# Minibinder variants against sigma-70 region 2

The target is sigma-70 region 2 from Peptostreptococcus.

Target sequence: MNFEDIFDKYFDKVYKFINMKTLNHMDAEDIALLVFEKVHANLDTYSSSKSSFETWLFSIVRNEIASFYRKKQIQTVSMDATGPLVDTDQSPEKIVEMTDINSDLKLALAKLSDKERTIIAYKYGADMKNTDIGDLLGISSANVGVVLFRALKKLKKELQKDNL

Starting binder sequence: MSILERFARRTLRQLEAYEASPAGKTAMGRAVLHNWQDVAALQFYILSGELPDPDEIMEVMRRVLEGE

Predicted structure:
């Protein structure tokens, strides 16, 4: 499997996972590109006898997310106290229109714990089976299912709050 | 009107407006539209309990609005 095939197969999954995890589409774009730079540079070191390709790929993804925000946290001291990042570079009028498509779900996702949001991102961003998520996280697939059920229930409740 | 119907009406209107715009007809704009369709499908799933194909989400939302 060459790099071009890997990029075509996995870029959307990686981007969607990072976007759901970070709630910042510009950061997610930057991080996804850094991930695929690392994949390109290290593909010859991947061993199917050690792990599945998705496990190897998502270890790179997790490392790049952590590295990206470690650098950003150094630049902004109180980032941890403010919750998830939201991109607000646009004008208020444009933000209201564009945010209406994404803002309800983003606000709801921001209410989940880090564990809940991570599992949602694997399931619906990266389109992973519960067993694969469980293997990645070192928990049972049944436990993944319980977390998903609770997370989806919380998301539904949050999305219904804005009903006028 | 249900919360699902309100979501579908607002979201479909916004997706259609973007798709018809000059920005939506570029390669970048089609990628943006595709991502918003994925997000819309997830939100539809959360609200309805049924996970639609993201490629069909706009037609699914039209059916919600046309008749139940």
């Amino acid at each position: 499997m060459n790099f071009e095939d890997i990029f075509d197969k996995y870029f959307d999954k990686v981007y969607k996972f990072i976007n759901m995890k970070t709630l910042n589409h510009m950061d997610a774009e930057d991080i996804a590109l850094l991930v695929f730079e690392k994949v390109h540079a290290n593909l010859d070191t991947y061993s199917s006898s050690k792990s599945s390709f998705e496990t190897w790929l998502f270890s790179i993804v997790r490392n790049e997310i952590a590295s990206f925000y470690r650098k950003k946290q150094i630049q902004t001291v109180s980032m941890d106290a403010t919750g998830p990042l939201v991109d607000t570079d646009q004008s208020p009028e444009k933000i209201v229109e564009m945010t209406d498509i994404n803002s309800d779900l983003k606000l709801a996702l921001a209410k989940l714990s880090d564990k809940e949001r991570t599992i949602i991102a694997y399931k619906y961003g990266a389109d992973m089976k519960n067993t694969d998520i469980g293997d990645l996280l070192g928990i049972s697939s049944a436990n993944v299912g319980v977390v998903l059920f609770r997370a989806l229930k919380k998301l539904k409740k949050e999305l219904q709050k804005d009903n006028l | 009107m249900s919360i699902l119907e309100r979501f579908a009406r607002r979201t479909l209107r916004q997706l259609e407006a973007y798709e018809a715009s000059p920005a939506g007809k570029t390669a970048m704009g089609r990628a943006v539209l595709h991502n918003w369709q994925d997000v819309a499908a997830l939100q539809f799933y959360i609200l309805s309990g049924e996970l639609p194909d993201p490629d069909e989400i706009m037609e699914v939302m039209r059916r919600v609005l046309e008749g139940e």

Nothing here rests on binding measurements; all structures and outcomes are computed predictions.

## 1. A31Y

Ala31, in helix 2 of the binder, has no consistent contact with the target. The A31Y variant is predicted to bind far less avidly than its parent, the best design so far and here the starting sequence. No reliable binding pose emerges, so contacts cannot explain the loss, and the change is dropped.

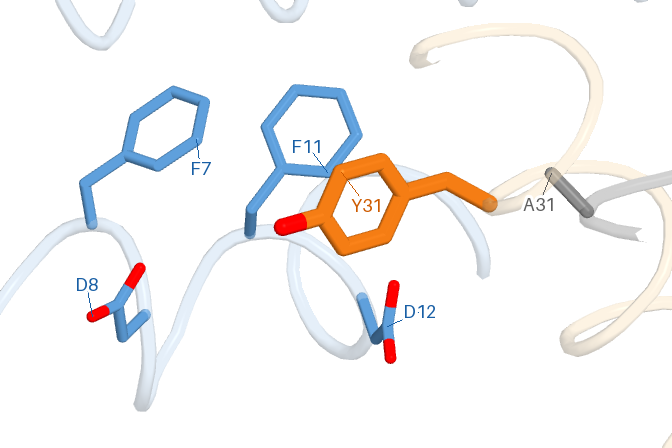
A31Y, with the old side chain in gray, the new one in orange, and target Phe7, Asp8, Phe11 and Asp12 in blue. Each close-up shows one of several predicted models, with close polar atoms joined by dashes; the description keeps to bonds found in a majority of the models.

## 2. L42H

Binder Leu42, in helix 2, rests against target Met20, Leu105 and Tyr124. The modelled grip of the L42H variant loosens. Its placement is uncertain, but a polar imidazole probably suits this largely hydrophobic patch less well than leucine does. Leu42 stays.

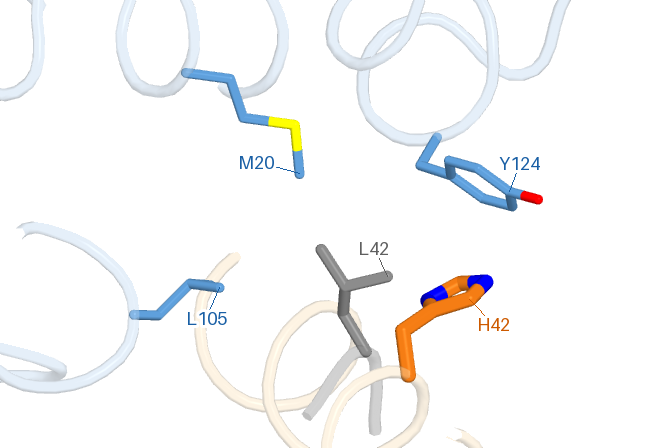
L42H beside target Met20, Leu105 and Tyr124.

## 3. T26S

Thr26 lies in a binder loop and makes no lasting contact with the target. Predicted binding after T26S is essentially unchanged. Serine does not engage the target either, which may explain the tolerance. Contacts gained elsewhere, including a hydrogen bond from binder Arg10 to target Ser103, bring no evident benefit, and the parent is retained.

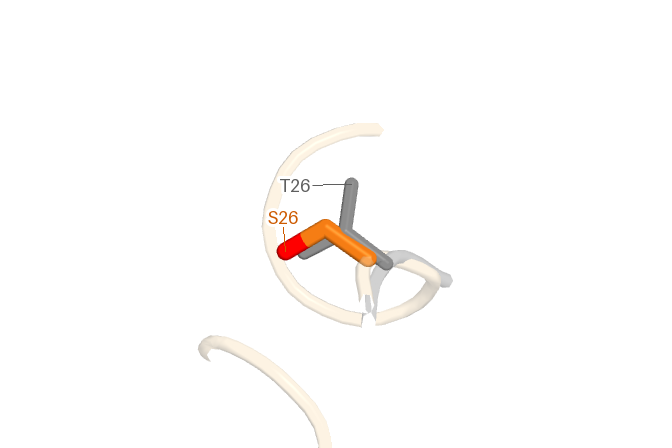
T26S, with the old binder overlaid on the new pose and no target residue near enough to be drawn.

## 4. A31Y and N35A

In binder helix 2, Ala31 has no regular target partner, while Asn35 touches target Tyr15. Following A31Y and N35A, the complex shows greatly improved predicted binding, and this design becomes the parent.

Tyr31 lies against target Phe11 and Asp12, and Ala35 fits among target Tyr15, Lys16 and Asn19. Binder Leu15, Tyr18 and Met28 also gain contacts. The design differs from design 1 only by N35A, so alanine matters when Tyr31 is present, perhaps because its small size lets the helix sit close enough to seat the ring. What Tyr31 itself contributes remains unresolved.

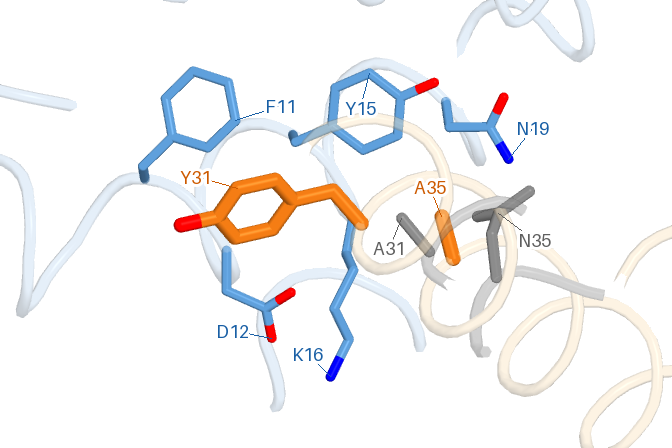
N35A and A31Y with target Phe11, Asp12, Tyr15, Lys16 and Asn19.

## 5. I3A

Ile3, early in binder helix 1, contacts target Gln160. The computed effect of I3A is a decrease in binding. Ala3 still reaches Gln160, but the pose shifts and binder Met28 leaves target Tyr15 and Glu29 for Leu33. The larger isoleucine may help hold the binder in register, and it is kept.

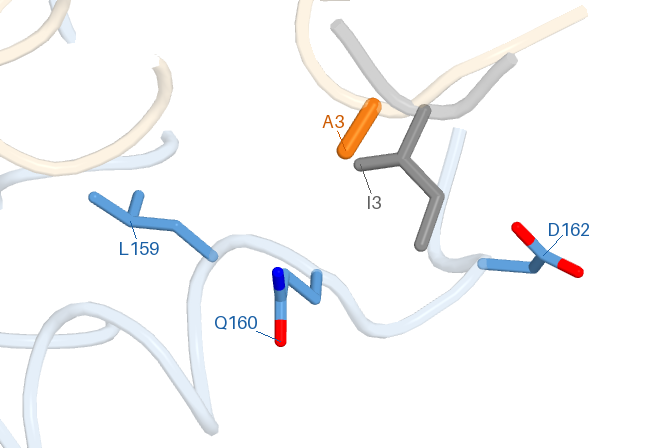
I3A near target Leu159, Gln160 and Asp162.

## 6. H34R

Binder His34, in helix 2, only grazes target Asp12. H34R can be regarded as a predicted upgrade to binding. Arg34 forms a salt bridge with Asp12, probably because it is longer than histidine and more reliably positive. Although binder Trp36 loses contact with target Asn19, the change is carried forward.

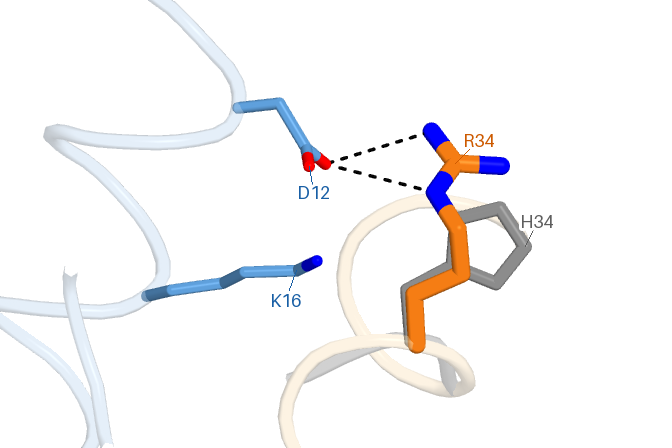
H34R with target Asp12 and Lys16.

## 7. L15Y and Y45W

Binder Leu15, in helix 1, touches target Ile101, and binder Tyr45, in helix 2, meets target Tyr124 and Leu152. The double variant is expected to bind much less avidly than the parent.

Tyr15 keeps the Ile101 contact, but Trp45 retains only Leu152, and binder Met28, Tyr31 and Ala35 lose some packing. Added bulk may unseat helix 2, though the loss cannot be assigned to either change alone. Neither is kept.

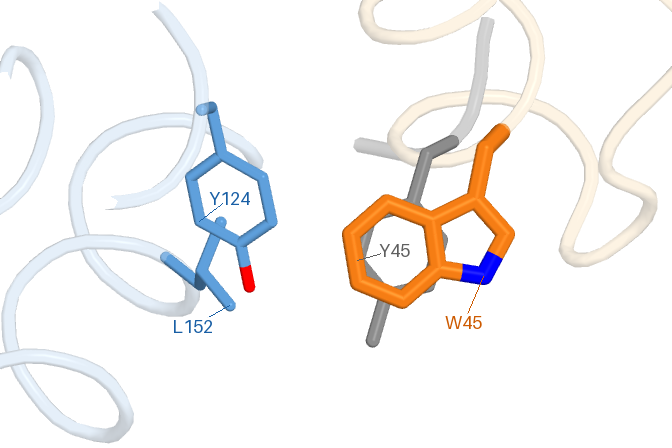
Y45W beside target Tyr124 and Leu152.

## 8. V32L

Val32, in binder helix 2, sits against target Tyr15 and His25. With V32L, the modelled grip neither tightens nor loosens appreciably. Leu32 contacts target Phe11, Tyr15 and Glu29, while binder Met28 gives up Tyr15 and Glu29. The longer side chain seems to redistribute packing without a net gain, and Val32 remains.

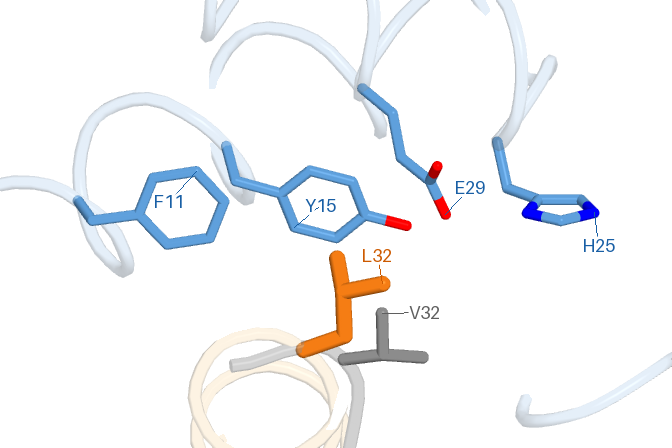
V32L among target Phe11, Tyr15, His25 and Glu29.

## 9. V32M and D38L

In helix 2, binder Val32 contacts target Tyr15 and His25, and binder Asp38 forms a salt bridge with target Lys16. Predicted binding after V32M and D38L is sharply reduced. The variant has no dependable pose, leaving both the cause and the share of each change unknown. The parent stands.

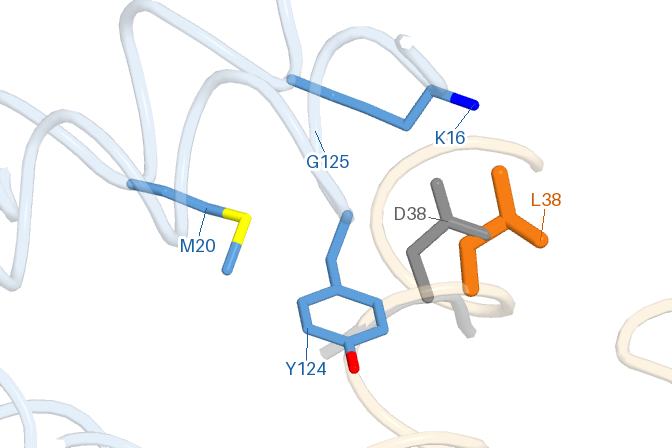
D38L with target Lys16, Met20, Tyr124 and Gly125.

## 10. I46S

Binder Ile46, late in helix 2, nestles among target Leu152, Leu155, Lys156 and Leu159. Following I46S, the complex shows severely impaired predicted binding. The new contacts are uncertain, but a small, polar serine presumably cannot cover this leucine-rich surface as isoleucine does. Ile46 is retained.

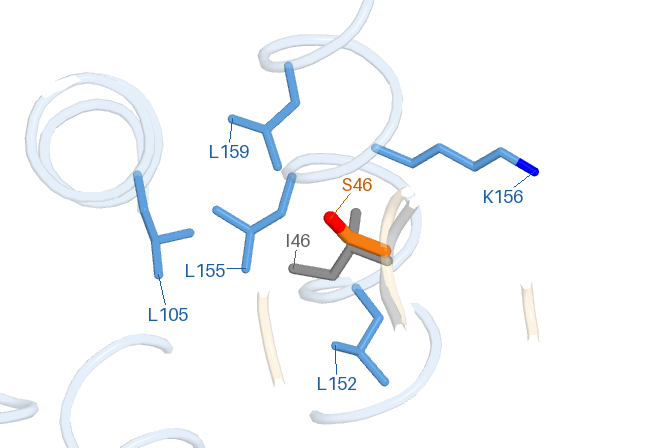
I46S, with the variant overlaid on the earlier design's pose, beside target Leu105, Leu152, Leu155, Lys156 and Leu159.

## 11. R6K

In the parent, Arg6 of binder helix 1 just brushes target Leu164. The computed effect of R6K is a large decrease in binding. Lys6 keeps the positive charge and makes only marginal contact with target Asp162. Such light contacts do not account for the size of the loss. Arg6 stays.

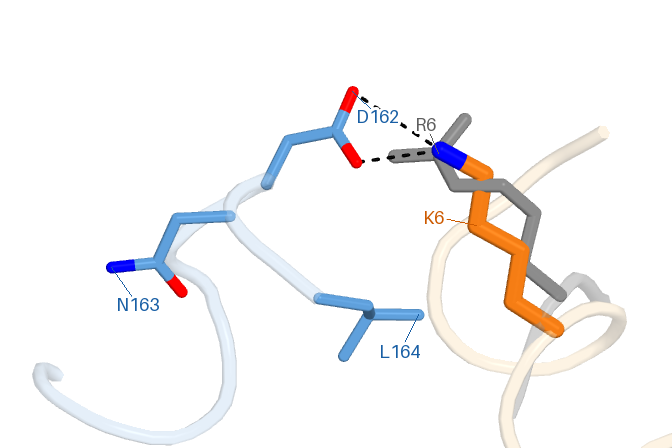
R6K near target Asp162, Asn163 and Leu164.

## 12. Q14R and L42I

Binder Gln14, in helix 1, touches target Ile101, and binder Leu42, in helix 2, contacts target Met20 and Tyr124. Together, Q14R and L42I amount to a major predicted downgrade. The binder cannot be placed with confidence. The added charge, the branching of isoleucine near the backbone, or both could be responsible, and the pair is discarded.

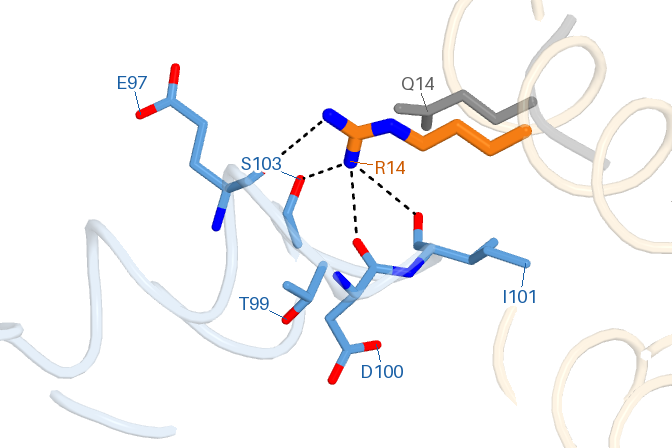
Q14R with target Glu97, Thr99, Asp100, Ile101 and Ser103.

## 13. A35T

Ala35, in binder helix 2, lies among target Tyr15, Lys16 and Asn19. The A35T variant is predicted to bind far less avidly than the parent. Thr35 hydrogen-bonds to Asn19 but loses Tyr15 and Lys16, and binder Val32 and Tyr45 also lose packing. Even a modest branched side chain appears too large here, so alanine is kept.

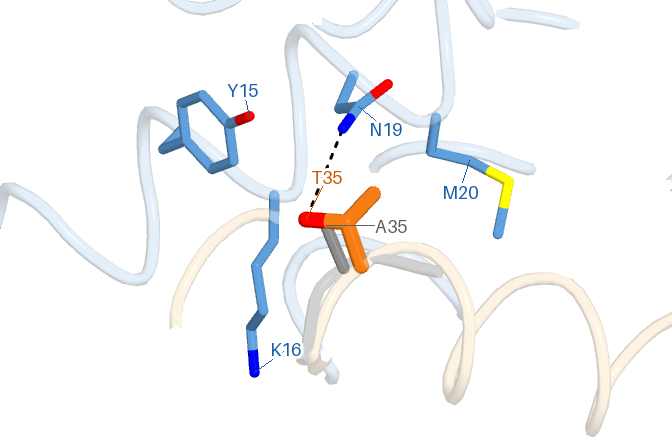
A35T beside target Tyr15, Lys16, Asn19 and Met20.

## 14. D38A

Binder Asp38, in helix 2, leans on target Lys16 and pairs with its charge. The modelled grip of the D38A variant tightens, making it the new parent.

Ala38 only skims target Met20 and Tyr124, and the salt bridge is gone, so the contacts do not explain the gain. One possibility is that stripping water from a carboxylate beside these hydrophobic residues costs more than the salt bridge returns.

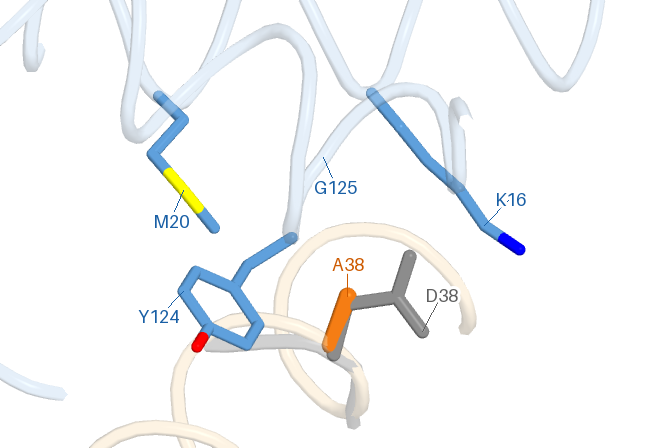
D38A with target Lys16, Met20, Tyr124 and Gly125.

## 15. A35Q

In the new parent, binder Ala35 still meets target Tyr15, Lys16 and Asn19. Predicted binding after A35Q is greatly reduced. Gln35 touches Tyr15 and Lys16 but not Asn19, and binder Met28 and Val32 both come away from Tyr15. The longer side chain probably props helix 2 off the target, and the change is rejected.

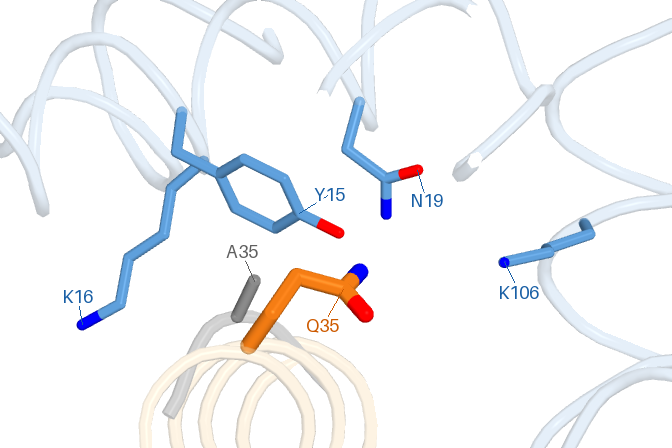
A35Q near target Tyr15, Lys16, Asn19 and Lys106.

## 16. V39E

Val39, in binder helix 2, contacts target Met20, Asn102 and Leu105. Following V39E, the complex shows improved predicted binding.

Glu39 hydrogen-bonds to target Asn19 and Asn102 while staying against Asn102 and Leu105. Its methylene groups likely preserve some of valine's packing as its carboxylate reaches the nearby asparagines. This design becomes the parent.

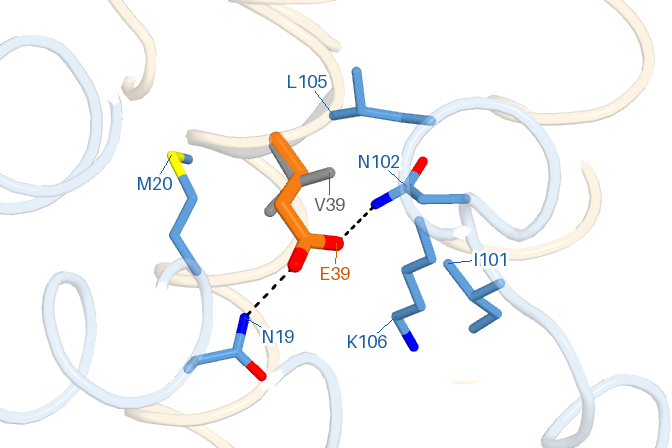
V39E among target Asn19, Met20, Ile101, Asn102, Leu105 and Lys106.

## 17. A35L and A38F

In helix 2, binder Ala35 fits against target Tyr15, Lys16 and Asn19, while binder Ala38 lightly contacts target Lys16, Met20 and Tyr124. The computed effect of A35L with A38F is a large decrease in binding.

Phe38 reaches target Met20, Leu105 and Tyr124, but Leu35 finds no stable partner, and binder Met28 and Val32 lose target Tyr15. The resemblance to A35Q suggests crowding at position 35, although a cost from Phe38 is not excluded. Both alanines remain.

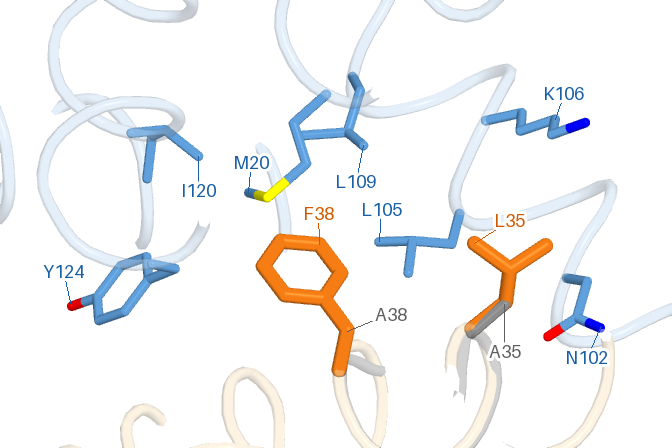
A35L and A38F, with the old binder overlaid on the new pose, near target residues including Met20, Leu105, Ile120 and Tyr124.

## 18. R34D and Q43R

Binder Arg34 forms a salt bridge with target Asp12, and Gln43, further along helix 2, touches target Leu159. R34D with Q43R represents a steep predicted downgrade to binding.

Asp34 puts a negative charge against Asp12, while Arg43 gains a salt bridge with target Asp104. Repulsion in place of attraction is a plausible cause, consistent with design 6, but the separate effects are unknown. Neither change is adopted.

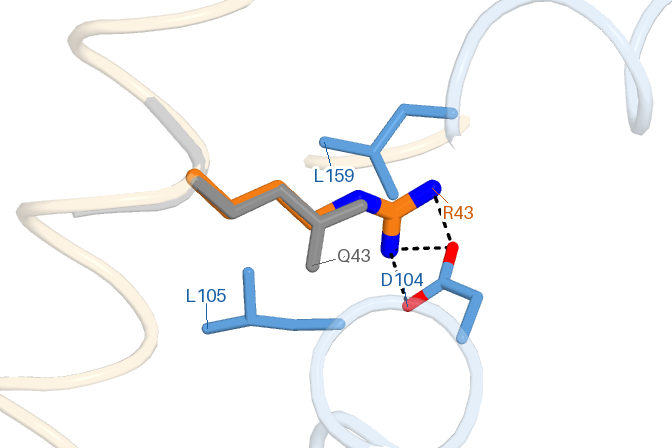
Q43R beside target Asp104, Leu105 and Leu159.

## Best design

Design 16 is the best overall. It carries A31Y, H34R, N35A, D38A and V39E, all in helix 2, and is predicted to bind far better than the starting design, with a confidently modelled interface.

Final binder sequence: MSILERFARRTLRQLEAYEASPAGKTAMGRYVLRAWQAEAALQFYILSGELPDPDEIMEVMRRVLEGE

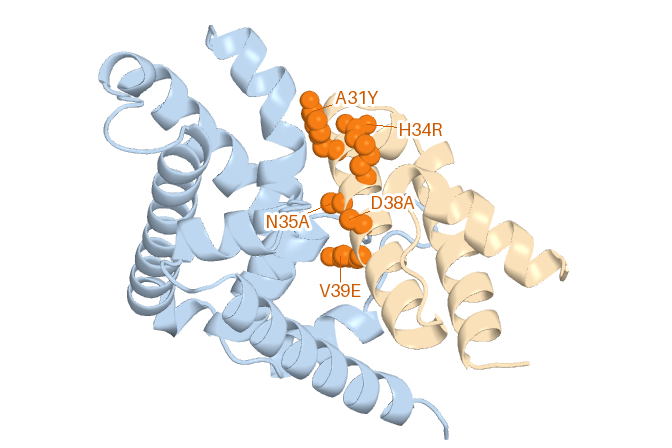
The whole final complex, with the target in pale blue, the binder in pale orange and the side chains that differ from the start as orange spheres.

## What the predictions favor

Binder helix 2 carries most of the interface. Toward its end, the predictions favor hydrophobic side chains: Leu42 against target Met20, Leu105 and Tyr124, and Ile46 against target Leu152, Leu155 and Leu159, with binder Tyr45 alongside. Nearer its start, they favor a small alanine at position 35, facing target Tyr15, Lys16 and Asn19. With that alanine present, binder Tyr31 is accommodated against target Phe11, and position 32 accepts valine or leucine.

Charged residues are favored at particular sites: binder Arg34 opposite target Asp12, and binder Glu39 within reach of target Asn19 and Asn102. At binder position 38, alanine is preferred to aspartate despite the lost salt bridge. In helix 1, Ile3 is preferred to alanine and Arg6 to lysine.

The predictions argue against side chains larger than alanine at binder position 35 and polar replacements at 42 or 46. Less certainly, because the evidence comes from paired changes, they also disfavor a negative charge at 34 and added bulk at 15, 38 or 45.